# Editing an antibody Fv against a nitrilase

The target was a nitrilase from leotiomyceta, possibly just one domain of it: MSSSSKVRVAVTQAEPVWLDLAGAVKKTCDLIQEAAQEGAQLIAFPECWIPGYPCWIWTRLVDFDLNVKYIKNSIKLNSPEMKTIQKCALENNITVSLGFSENDNDSIYIAQAMIGADGEIKTHRRR

The starting Fv, with its heavy (H:) and light (L:) chains each numbered sequentially, was: VH: EVQLVESGGGLVQPGGSLRLSCAASGFTLSDYAFVWVRQAPGKGLEWVAFIPRKGEKKYYADTMKGRFTISRDNSKNTLYLQMNSLRAEDTAVYYCTRLERPGYDQGVWGQGTLVTVSS VL: DIQMTQSPSSLSASVGDRVTITCSASSSVYNVYWYQQKPGKSPKPWIYRTDNLESGVPSRFSGSGSGTDFTLTISSLQPEDFATYYCQHYAAGSSTFGQGTKVEIK

The two are predicted to dock like this:
């Protein structure tokens, strides 16, 4: 019989940590640990999980202070914050699908990364 | 009353094998994840093995990999630790513990069972 | 692997003293758990997720910390508090206890 490759998946229903990159990273790692302890082999986080969805764009309000705060709390792909999440995936031996707002030289992208259980980013894409 | 009771400890020669049992009462074994922890005489606590609530993946401390196997039998409400190729440094009191909830502590501990590995 | 180093290894203090036990991780961790163990007994869960007291734990105990440095504090030591205290970090794929801190009452 071939080795079973059934994948137990967790999908978060938790609320993101709004506009607080450090807090968002901590909550992400807490949820990764919890999913792994439940026996999950993959955990998925929704679009813009870090630092939350920028809902003010739907209200037609231009808020420069919120936009600056959003940029500052959007995660950079090559950053200590991302490396913390990668380490968390490795330590918990779980694959992570992470939706985030990516900061690349103060430009914001809706992005996703797949982080393997070995802590390596396997895929990365932007919209 | 919620309890975990270990049994199966004893004296065994190096290279030998022993199976520890952990009988659960007052709750359903399949609702929880479990951890084996050991403590050598006069020493600190050492994590041994972990079995999640669901799934097939089990986790072991590096020094136990390939020698120890954690398992559960939900029909007997019992957790097991199979120990093979035992060494003198495996001499310890072995505790089974219940993980209370994901992200919480090991909230229920048994009384422990002593394993002595000596010629 | 994350190493958890407790300090001091042991201490002796008088009833009423404030006692602080530290737990240092070799790299950043998100939570630490504390256990109390008395001689001849199984460990008891004491503090979970860094600063939450288990049911029945006296309010003189507290936990704090973040990153690599965590503490357990006893605000006014009582005779029943003599024990060994262990900190722990765990994840599904790894877990480490500190070596323990023995608290003795003068």
């Amino acid at each position: 019989m071939s080795s079973s490759s059934k994948v137990r998946v967790a999908v978060t229903q938790a609320e993101p940590v709004w506009l607080d990159l450090a807090g968002a990273v901590k909550k992400t790692c807490d949820l990764i640990q919890e999913a792994a302890q439940e026996g999950a082999q993959l955990i998925a986080f929704p679009e813009c999980w870090i630092p939350g969805y920028p809902c003010w764009i739907w209200t037609r309000l231009v808020d420069f202070d919120l936009n600056v705060k959003y940029i500052k709390n959007s995660i950079k792909l090559n950053s200590p914050e991302m490396k913390t999440i990668q380490k968390c995936a490795l330590e918990n031996n779980i694959t992570v699908s992470l939706g985030f707002s990516e900061n690349d030289n103060d430009s914001i992208y809706i992005a996703q990364a797949m982080i393997g259980a070995d802590g390596e980013i396997k895929t990365h894409r932007r919209r | 009353e919620v309890q975990l009771v270990e049994s199966g400890g004893g004296l065994v020669q190096p290279g030998g094998s022993l199976r520890l049992s952990c009988a659960a009462s007052g709750f359903t074994l399949s609702d929880y994840a479990f951890v084996w922890v050991r403590q050598a005489p006069g020493k600190g606590l050492e994590w041994v093995a972990f079995i999640p609530r669901k799934g097939e993946k089990k986790y072991y401390a590096d020094t136990m990999k390939g020698r120890f196997t954690i398992s559960r039998d939900n029909s007997k409400n019992t957790l097991y630790l199979q120990m093979n190729s035992l060494r003198a440094e495996d001499t310890a009191v072995y505790y089974c513990t219940r993980l209370e909830r994901p992200g919480y502590d090991q909230g229920v501990w048994g009384q422990g069972t002593l394993v002595t590995v000596s010629s | 692997d994350i190493q958890m180093t407790q300090s001091p290894s042991s201490l002796s203090a008088s009833v009423g003293d404030r006692v602080t036990i530290t737990c240092s991780a070799s790299s950043s961790v998100y939570n630490v758990y504390w256990y109390q163990q008395k001689p001849g007994k199984s460990p008891k869960p004491w503090i979970y997720r860094t600063d939450n007291l288990e049911s029945g734990v006296p309010s003189r105990f507290s936990g704090s910390g973040s990153g690599t440095d965590f503490t357990l504090t006893i605000s006014s030591l009582q005779p029943e508090d003599f024990a060994t205290y262990y900190c722990q970090h765990y994840a599904a794929g790894s877990s480490t206890f500190g070596q323990g801190t023995k608290v003795e009452i003068k």

All structures and binding effects here are model predictions, and experiments might show something different.

## 1. H: glycine 103 to threonine

In the variant taking H: glycine 103 to threonine, the binder's predicted hold on the target was about the same. H:Gly103, in CDR-H3, had hydrogen bonded through its backbone to target Gln37, whereas threonine made no lasting contact. H:Pro102 also lost its packing against target Glu34 and Glu38.

In exchange, H:Arg101 formed a salt bridge with target Glu38, H:Arg53 packed against that glutamate, and H:Tyr104 met target Glu34. These gains probably offset the losses. The starting design remained the parent sequence.

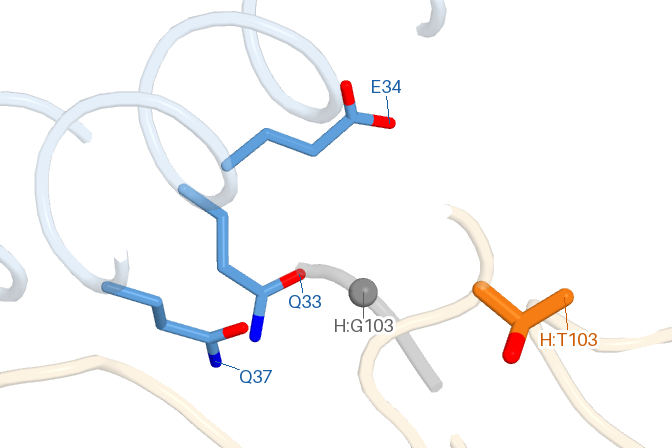
H: glycine 103 to threonine, with the old residue in gray, the new one in orange, and target Gln33, Glu34 and Gln37 in blue. Each close-up shows one of several predicted models, with close polar atoms joined by dashes; the text goes by what most predictions agree on, which may be fewer bonds.

## 2. H: glycine 103 to leucine

With H: glycine 103 to leucine, the modelled association with the target seemed to deteriorate. The candidate could not be placed reliably, so the fate of the backbone bond to target Gln37 was unknown. Since threonine had been tolerated, the loop may accept a small polar side chain more readily than a larger hydrophobic one. The edit was dropped.

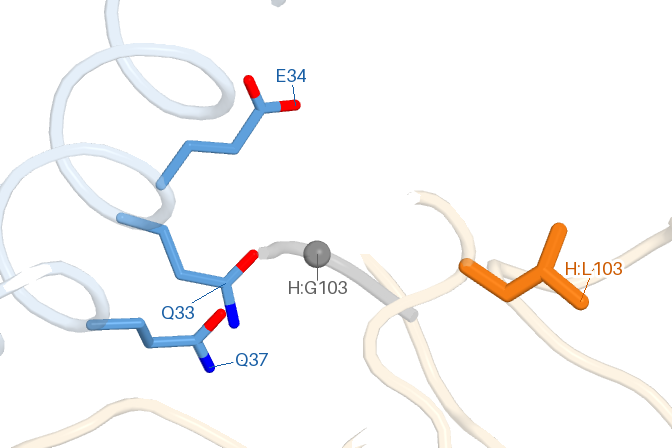
H: glycine 103 to leucine, overlaid on the parent's pose beside target Gln33, Glu34 and Gln37.

## 3. H: lysine 54 to aspartate and H: tyrosine 59 to asparagine

The candidate combining H: lysine 54 to aspartate with H: tyrosine 59 to asparagine was a predicted regression from the parent sequence. In the parent's CDR-H2, H:Lys54 lay against target Arg8 and H:Tyr59 against target Asn93.

Aspartate might complement the arginine's charge, but both replacements were shorter and could have given up packing. No dependable structure emerged, and neither edit could be blamed alone. Both were discarded.

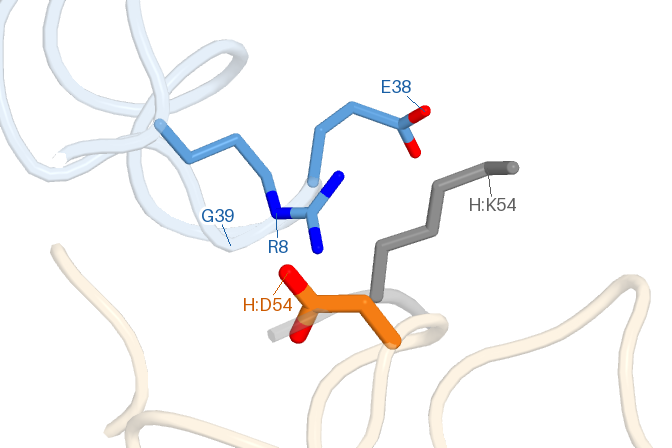
H: lysine 54 to aspartate, superimposed on the parent's pose with target Arg8, Glu38 and Gly39.

## 4. L: serine 28 to threonine and L: tyrosine 33 to phenylalanine

L: serine 28 to threonine plus L: tyrosine 33 to phenylalanine gave a worse predicted binder. These CDR-L1 residues had only grazed the target, L:Ser28 at Lys87 and L:Tyr33 at Gln33. The edits added a methyl group and removed a hydroxyl, respectively. The old contacts were too faint to explain the result, and the new arrangement was uncertain. Neither edit was kept.

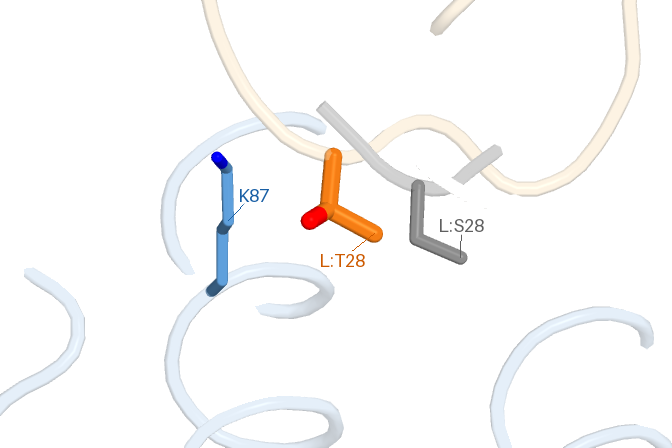
L: serine 28 to threonine, shown with target Lys87.

## 5. L: tyrosine 30 to glutamate

With L: tyrosine 30 to glutamate, the binder's computed hold on the target loosened. L:Tyr30, in CDR-L1, had rested against target Cys29 and Cys88, both fairly nonpolar. Glutamate's position was unresolved, but trading an aromatic ring for a carboxylate plausibly cost that packing. The parent sequence stood.

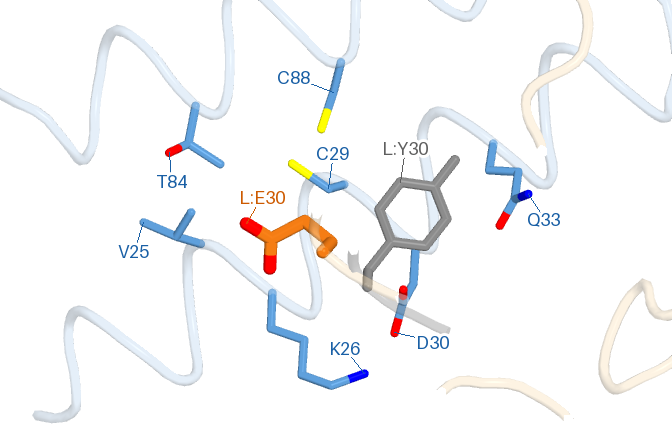
L: tyrosine 30 to glutamate, among target residues including Lys26, Cys29, Asp30 and Cys88.

## 6. H: glycine 55 to arginine

For the H: glycine 55 to arginine variant, predicted affinity declined. H:Gly55, in CDR-H2, had just brushed target Arg8, and the candidate gave no trustworthy binding geometry. A second arginine there might have been repelled, or the loop might have needed glycine's backbone freedom. Glycine was retained.

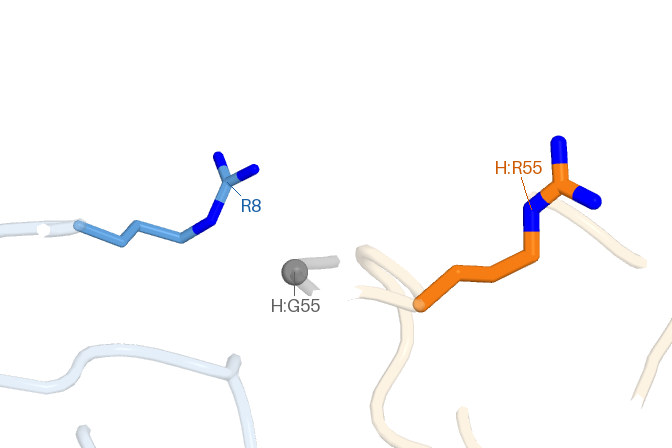
H: glycine 55 to arginine, placed on the parent's pose next to target Arg8.

## 7. L: tyrosine 30 to arginine

In the L: tyrosine 30 to arginine variant, the modelled hold on the target was weaker. The edit removed the ring that had covered target Cys29 and Cys88, and arginine's own contacts could not be established. Both charges had now fared worse here, which pointed to lost aromatic packing as the likelier cause. Tyrosine stayed.

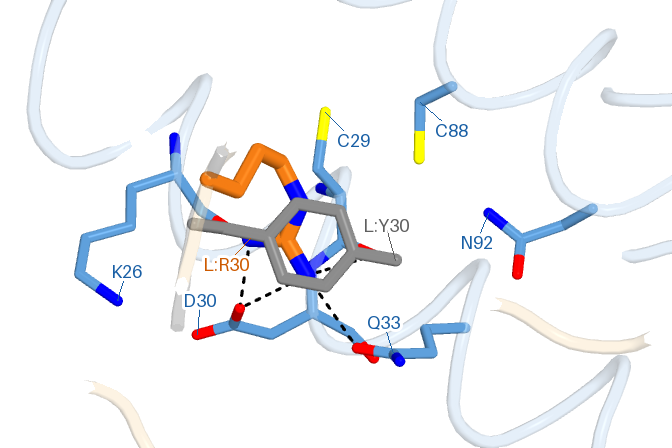
L: tyrosine 30 to arginine, with target residues including Cys29, Asp30, Gln33 and Cys88.

## 8. L: alanine 92 to glutamine

With L: alanine 92 to glutamine, the predicted association appeared to worsen. L:Ala92, in CDR-L3, had nestled against target Ala36 and Gln37 while its backbone hydrogen bonded to target Asn92. The candidate's docking was unclear, but so close an approach to the target helices may have left little room for glutamine. The edit was set aside.

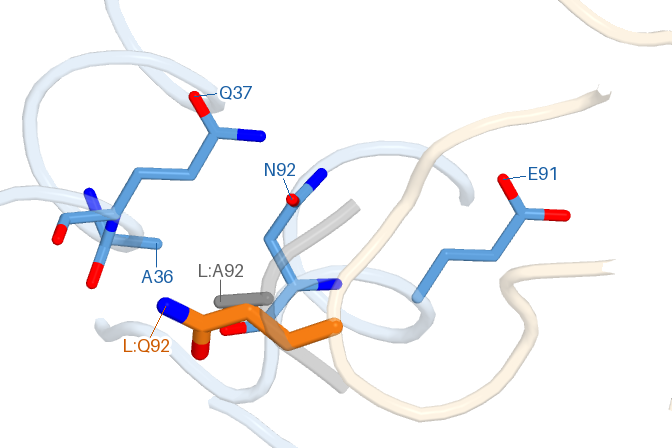
L: alanine 92 to glutamine, beside target Ala36, Gln37, Glu91 and Asn92.

## 9. H: leucine 99 to phenylalanine and L: alanine 92 to tyrosine

Pairing H: leucine 99 to phenylalanine with L: alanine 92 to tyrosine was a computed step back from the parent sequence. H:Leu99, in CDR-H3, and L:Ala92 had both touched target Gln37, so two aromatic rings may have crowded it. That would fit the glutamine result at L:Ala92, although there was no reliable structure to check and the edits' effects could not be separated. Neither was carried forward.

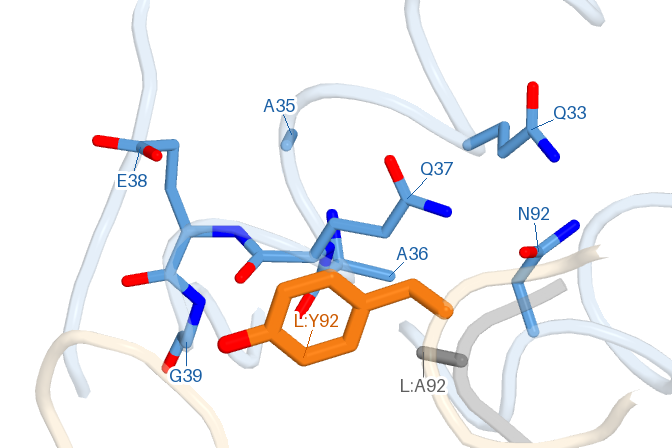
L: alanine 92 to tyrosine, overlaid on the parent's pose near target Gln33, Ala36, Gln37 and Asn92.

## 10. H: proline 52 to methionine and H: tyrosine 59 to asparagine

H: proline 52 to methionine together with H: tyrosine 59 to asparagine made a poorer binder in the prediction. In CDR-H2, H:Pro52 had sat against target Gly39 and H:Tyr59 against target Asn93. The new contacts were undetermined.

Losing proline could have relaxed the loop, and losing tyrosine removed a broad packing surface. Both candidates containing H:Asn59 had fared worse, but that edit was never tested alone. The parent sequence was unchanged.

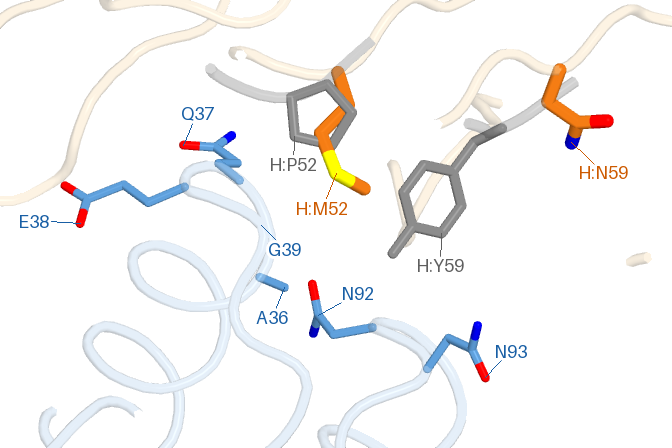
H: proline 52 to methionine and H: tyrosine 59 to asparagine, with target residues including Gln37, Gly39 and Asn93.

## 11. L: glycine 93 to aspartate

With L: glycine 93 to aspartate, the binder's grip was predicted to loosen. L:Gly93, in CDR-L3, had made a backbone-to-backbone hydrogen bond with target Glu91. No convincing complex was obtained, but a negative charge beside that glutamate could have been repelled. The edit was dropped.

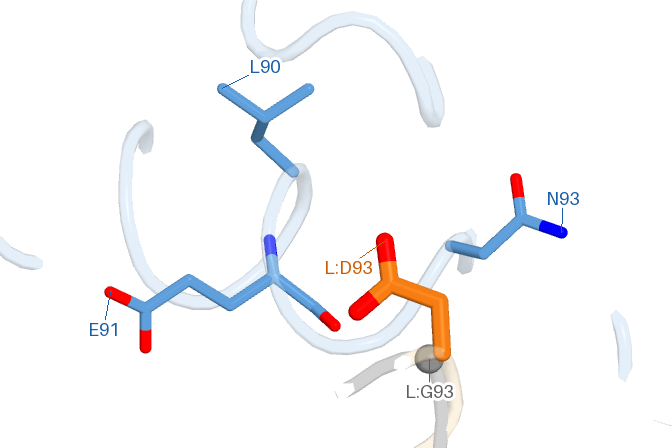
L: glycine 93 to aspartate, beside target Leu90, Glu91 and Asn93.

## 12. H: phenylalanine 50 to proline

For the H: phenylalanine 50 to proline variant, computed affinity fell. H:Phe50, at the start of CDR-H2, had leaned on target Gln37. Proline lacks both that reach and a backbone NH, so it may have lost the contact or disturbed the strand, though the structure was too uncertain to tell. Phenylalanine stayed.

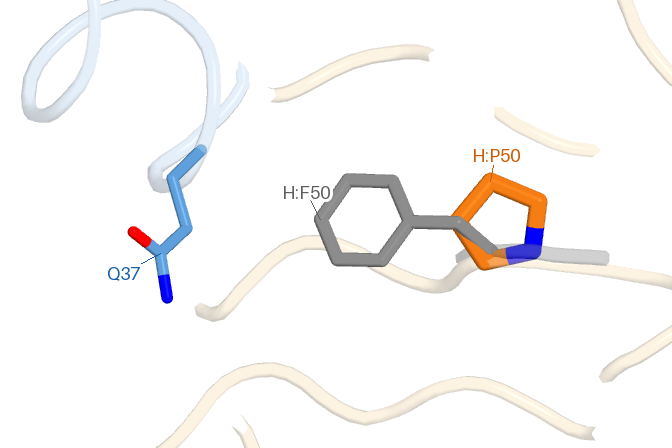
H: phenylalanine 50 to proline, shown with target Gln37.

## 13. H: lysine 54 to threonine and H: lysine 57 to arginine

In the variant with H: lysine 54 to threonine and H: lysine 57 to arginine, the predicted hold on the target was stronger. H:Thr54 packed against target Arg8 as lysine had, but without a like charge. H:Lys57 had hydrogen bonded to target Asn93, while H:Arg57 bonded to that residue's backbone and also lay against target Gln41.

Elsewhere, L:Asn31 and L:Tyr33 gained hydrogen bonds to target Lys26 and Gln33, respectively. L:Arg49 picked up packing with target Asp30, and L:Ala92 lost its packing with target Gln37. Reduced repulsion and arginine's broad guanidinium group could each have helped, but neither edit was isolated. Both entered the parent sequence.

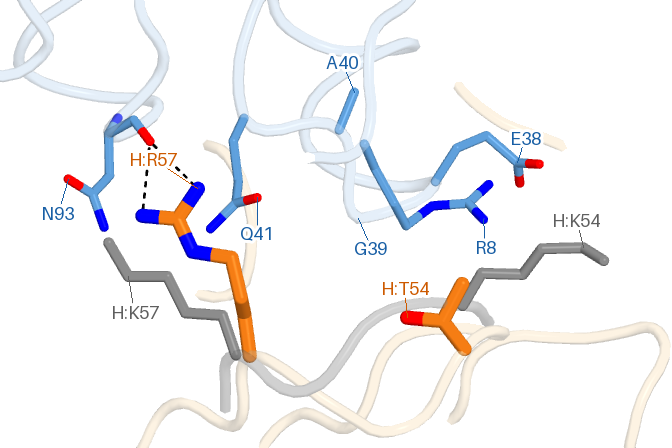
H: lysine 57 to arginine and H: lysine 54 to threonine, with target residues including Arg8, Gln41 and Asn93.

## 14. H: glutamate 56 to arginine

With H: glutamate 56 to arginine, the modelled association seemed to deteriorate relative to the new parent sequence. H:Glu56, in CDR-H2, had no persistent target contact and the candidate could not be positioned with confidence, so contacts did not explain the result. The charge reversal may have been unfavorable in a loop already carrying H:Arg53 and H:Arg57. It was not kept.

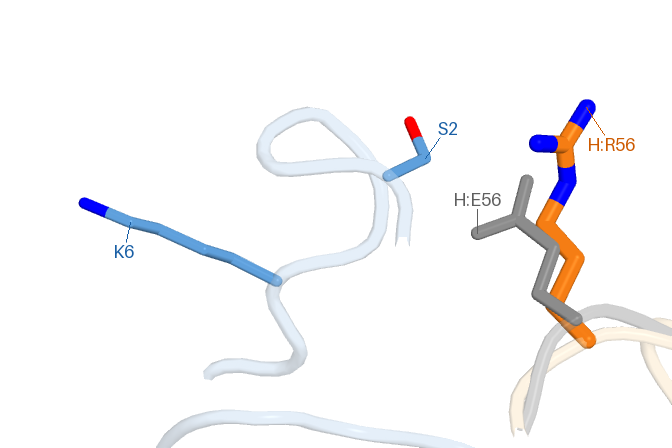
H: glutamate 56 to arginine, shown with target Ser2 and Lys6.

## 15. L: tyrosine 90 to glutamine

The L: tyrosine 90 to glutamine candidate was a large predicted improvement on the parent sequence. L:Tyr90, in CDR-L3, had hydrogen bonded through its backbone to target Gln33. Glutamine preserved that bond and added side-chain hydrogen bonds to target Gln33 and Gln37.

An amide can both donate and accept hydrogen bonds, which probably suited these glutamines, one helical turn apart, better than a bulky ring did. Packing seen in the starting design also returned: H:Pro52 with target Gly39, H:Tyr59 with target Asn93, and framework L:Ile2 with target Lys87. The edit was carried forward.

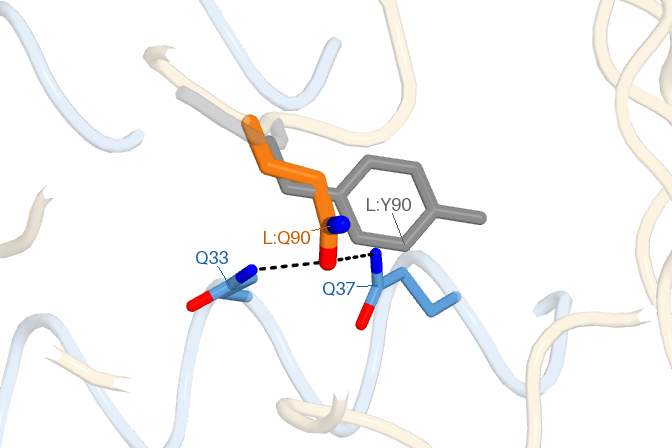
L: tyrosine 90 to glutamine, beside target Gln33 and Gln37.

## 16. L: glycine 93 to arginine

L: glycine 93 to arginine gave a better predicted binder. Arginine kept glycine's backbone bond to target Glu91, packed against target Glu91 and Asn93, and hydrogen bonded to target Asn93 and the backbone of target Leu90. H:Tyr59 gained a hydrogen bond to target Asn93, and L:Ala92 gained packing with target Asn92. Meanwhile, target Glu91 lost its packing with L:Ile2 and its backbone bond with L:Ser94.

Aspartate had fared worse here, albeit in an earlier parent sequence. The contrast suggested that a long, positive hydrogen-bond donor suited this helix end, with its glutamate and available backbone carbonyl. The edit was kept.

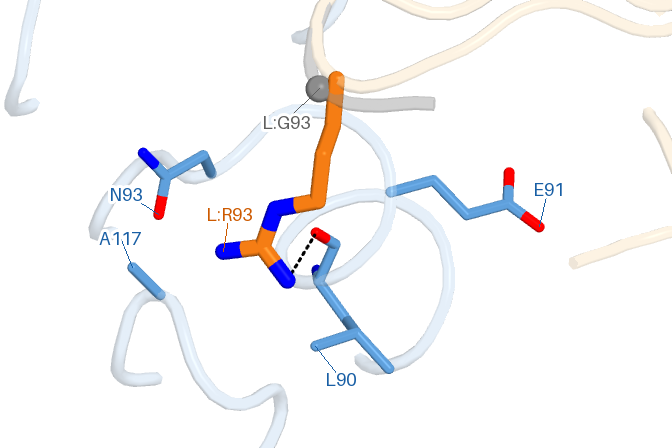
L: glycine 93 to arginine, with target Leu90, Glu91, Asn93 and Ala117.

## The resulting design and what this target wants

The best design overall was candidate 16: VH: EVQLVESGGGLVQPGGSLRLSCAASGFTLSDYAFVWVRQAPGKGLEWVAFIPRTGERKYYADTMKGRFTISRDNSKNTLYLQMNSLRAEDTAVYYCTRLERPGYDQGVWGQGTLVTVSS VL: DIQMTQSPSSLSASVGDRVTITCSASSSVYNVYWYQQKPGKSPKPWIYRTDNLESGVPSRFSGSGSGTDFTLTISSLQPEDFATYYCQHQAARSSTFGQGTKVEIK

It carried H: lysine 54 to threonine, H: lysine 57 to arginine, L: tyrosine 90 to glutamine and L: glycine 93 to arginine. Its predicted binding was far better than the starting design's, with moderate confidence in the modelled interface.

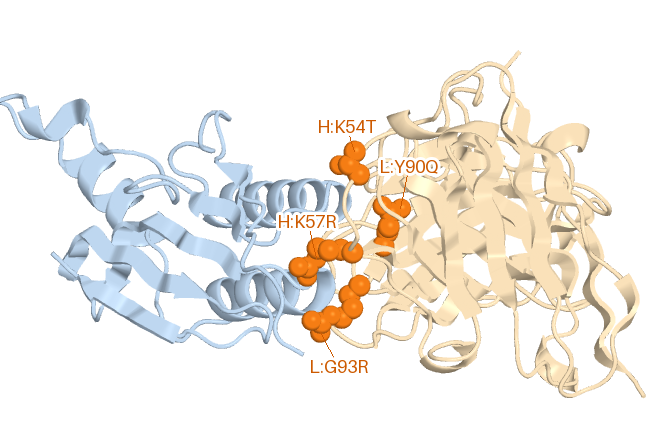
The whole final complex, with the target in pale blue, the binder in pale orange, and side chains that differ from the start as orange spheres.

In CDR-L3, the predictions favored side chains that added hydrogen bonds while preserving the backbone ones. The clearest case was the amide of L:Gln90 facing target Gln33 and Gln37, followed by L:Arg93 reaching target Leu90, Glu91 and Asn93. In CDR-H2, they favored neutral H:Thr54, which ended up hydrogen bonded to target Arg8, together with H:Arg57 at target Gln41 and Asn93.

They also favored keeping aromatic L:Tyr30 against target Cys29, aromatic H:Phe50 against target Gln37, and small residues at L:Ala92 and H:Gly55. H:Tyr59 and H:Leu99 remained in contact, though they were only ever changed alongside other edits. Salt bridges from H:Arg53 to target Glu38 and from L:Arg49 to target Glu34 were present at both start and finish, but were never tested directly.

The predictions argued against a charge of either sign in place of L:Tyr30, aspartate beside target Glu91, and extra bulk around target Ala36 and Gln37. They likewise disfavored leucine at H:Gly103, proline at H:Phe50, and arginine at H:Gly55 or H:Glu56.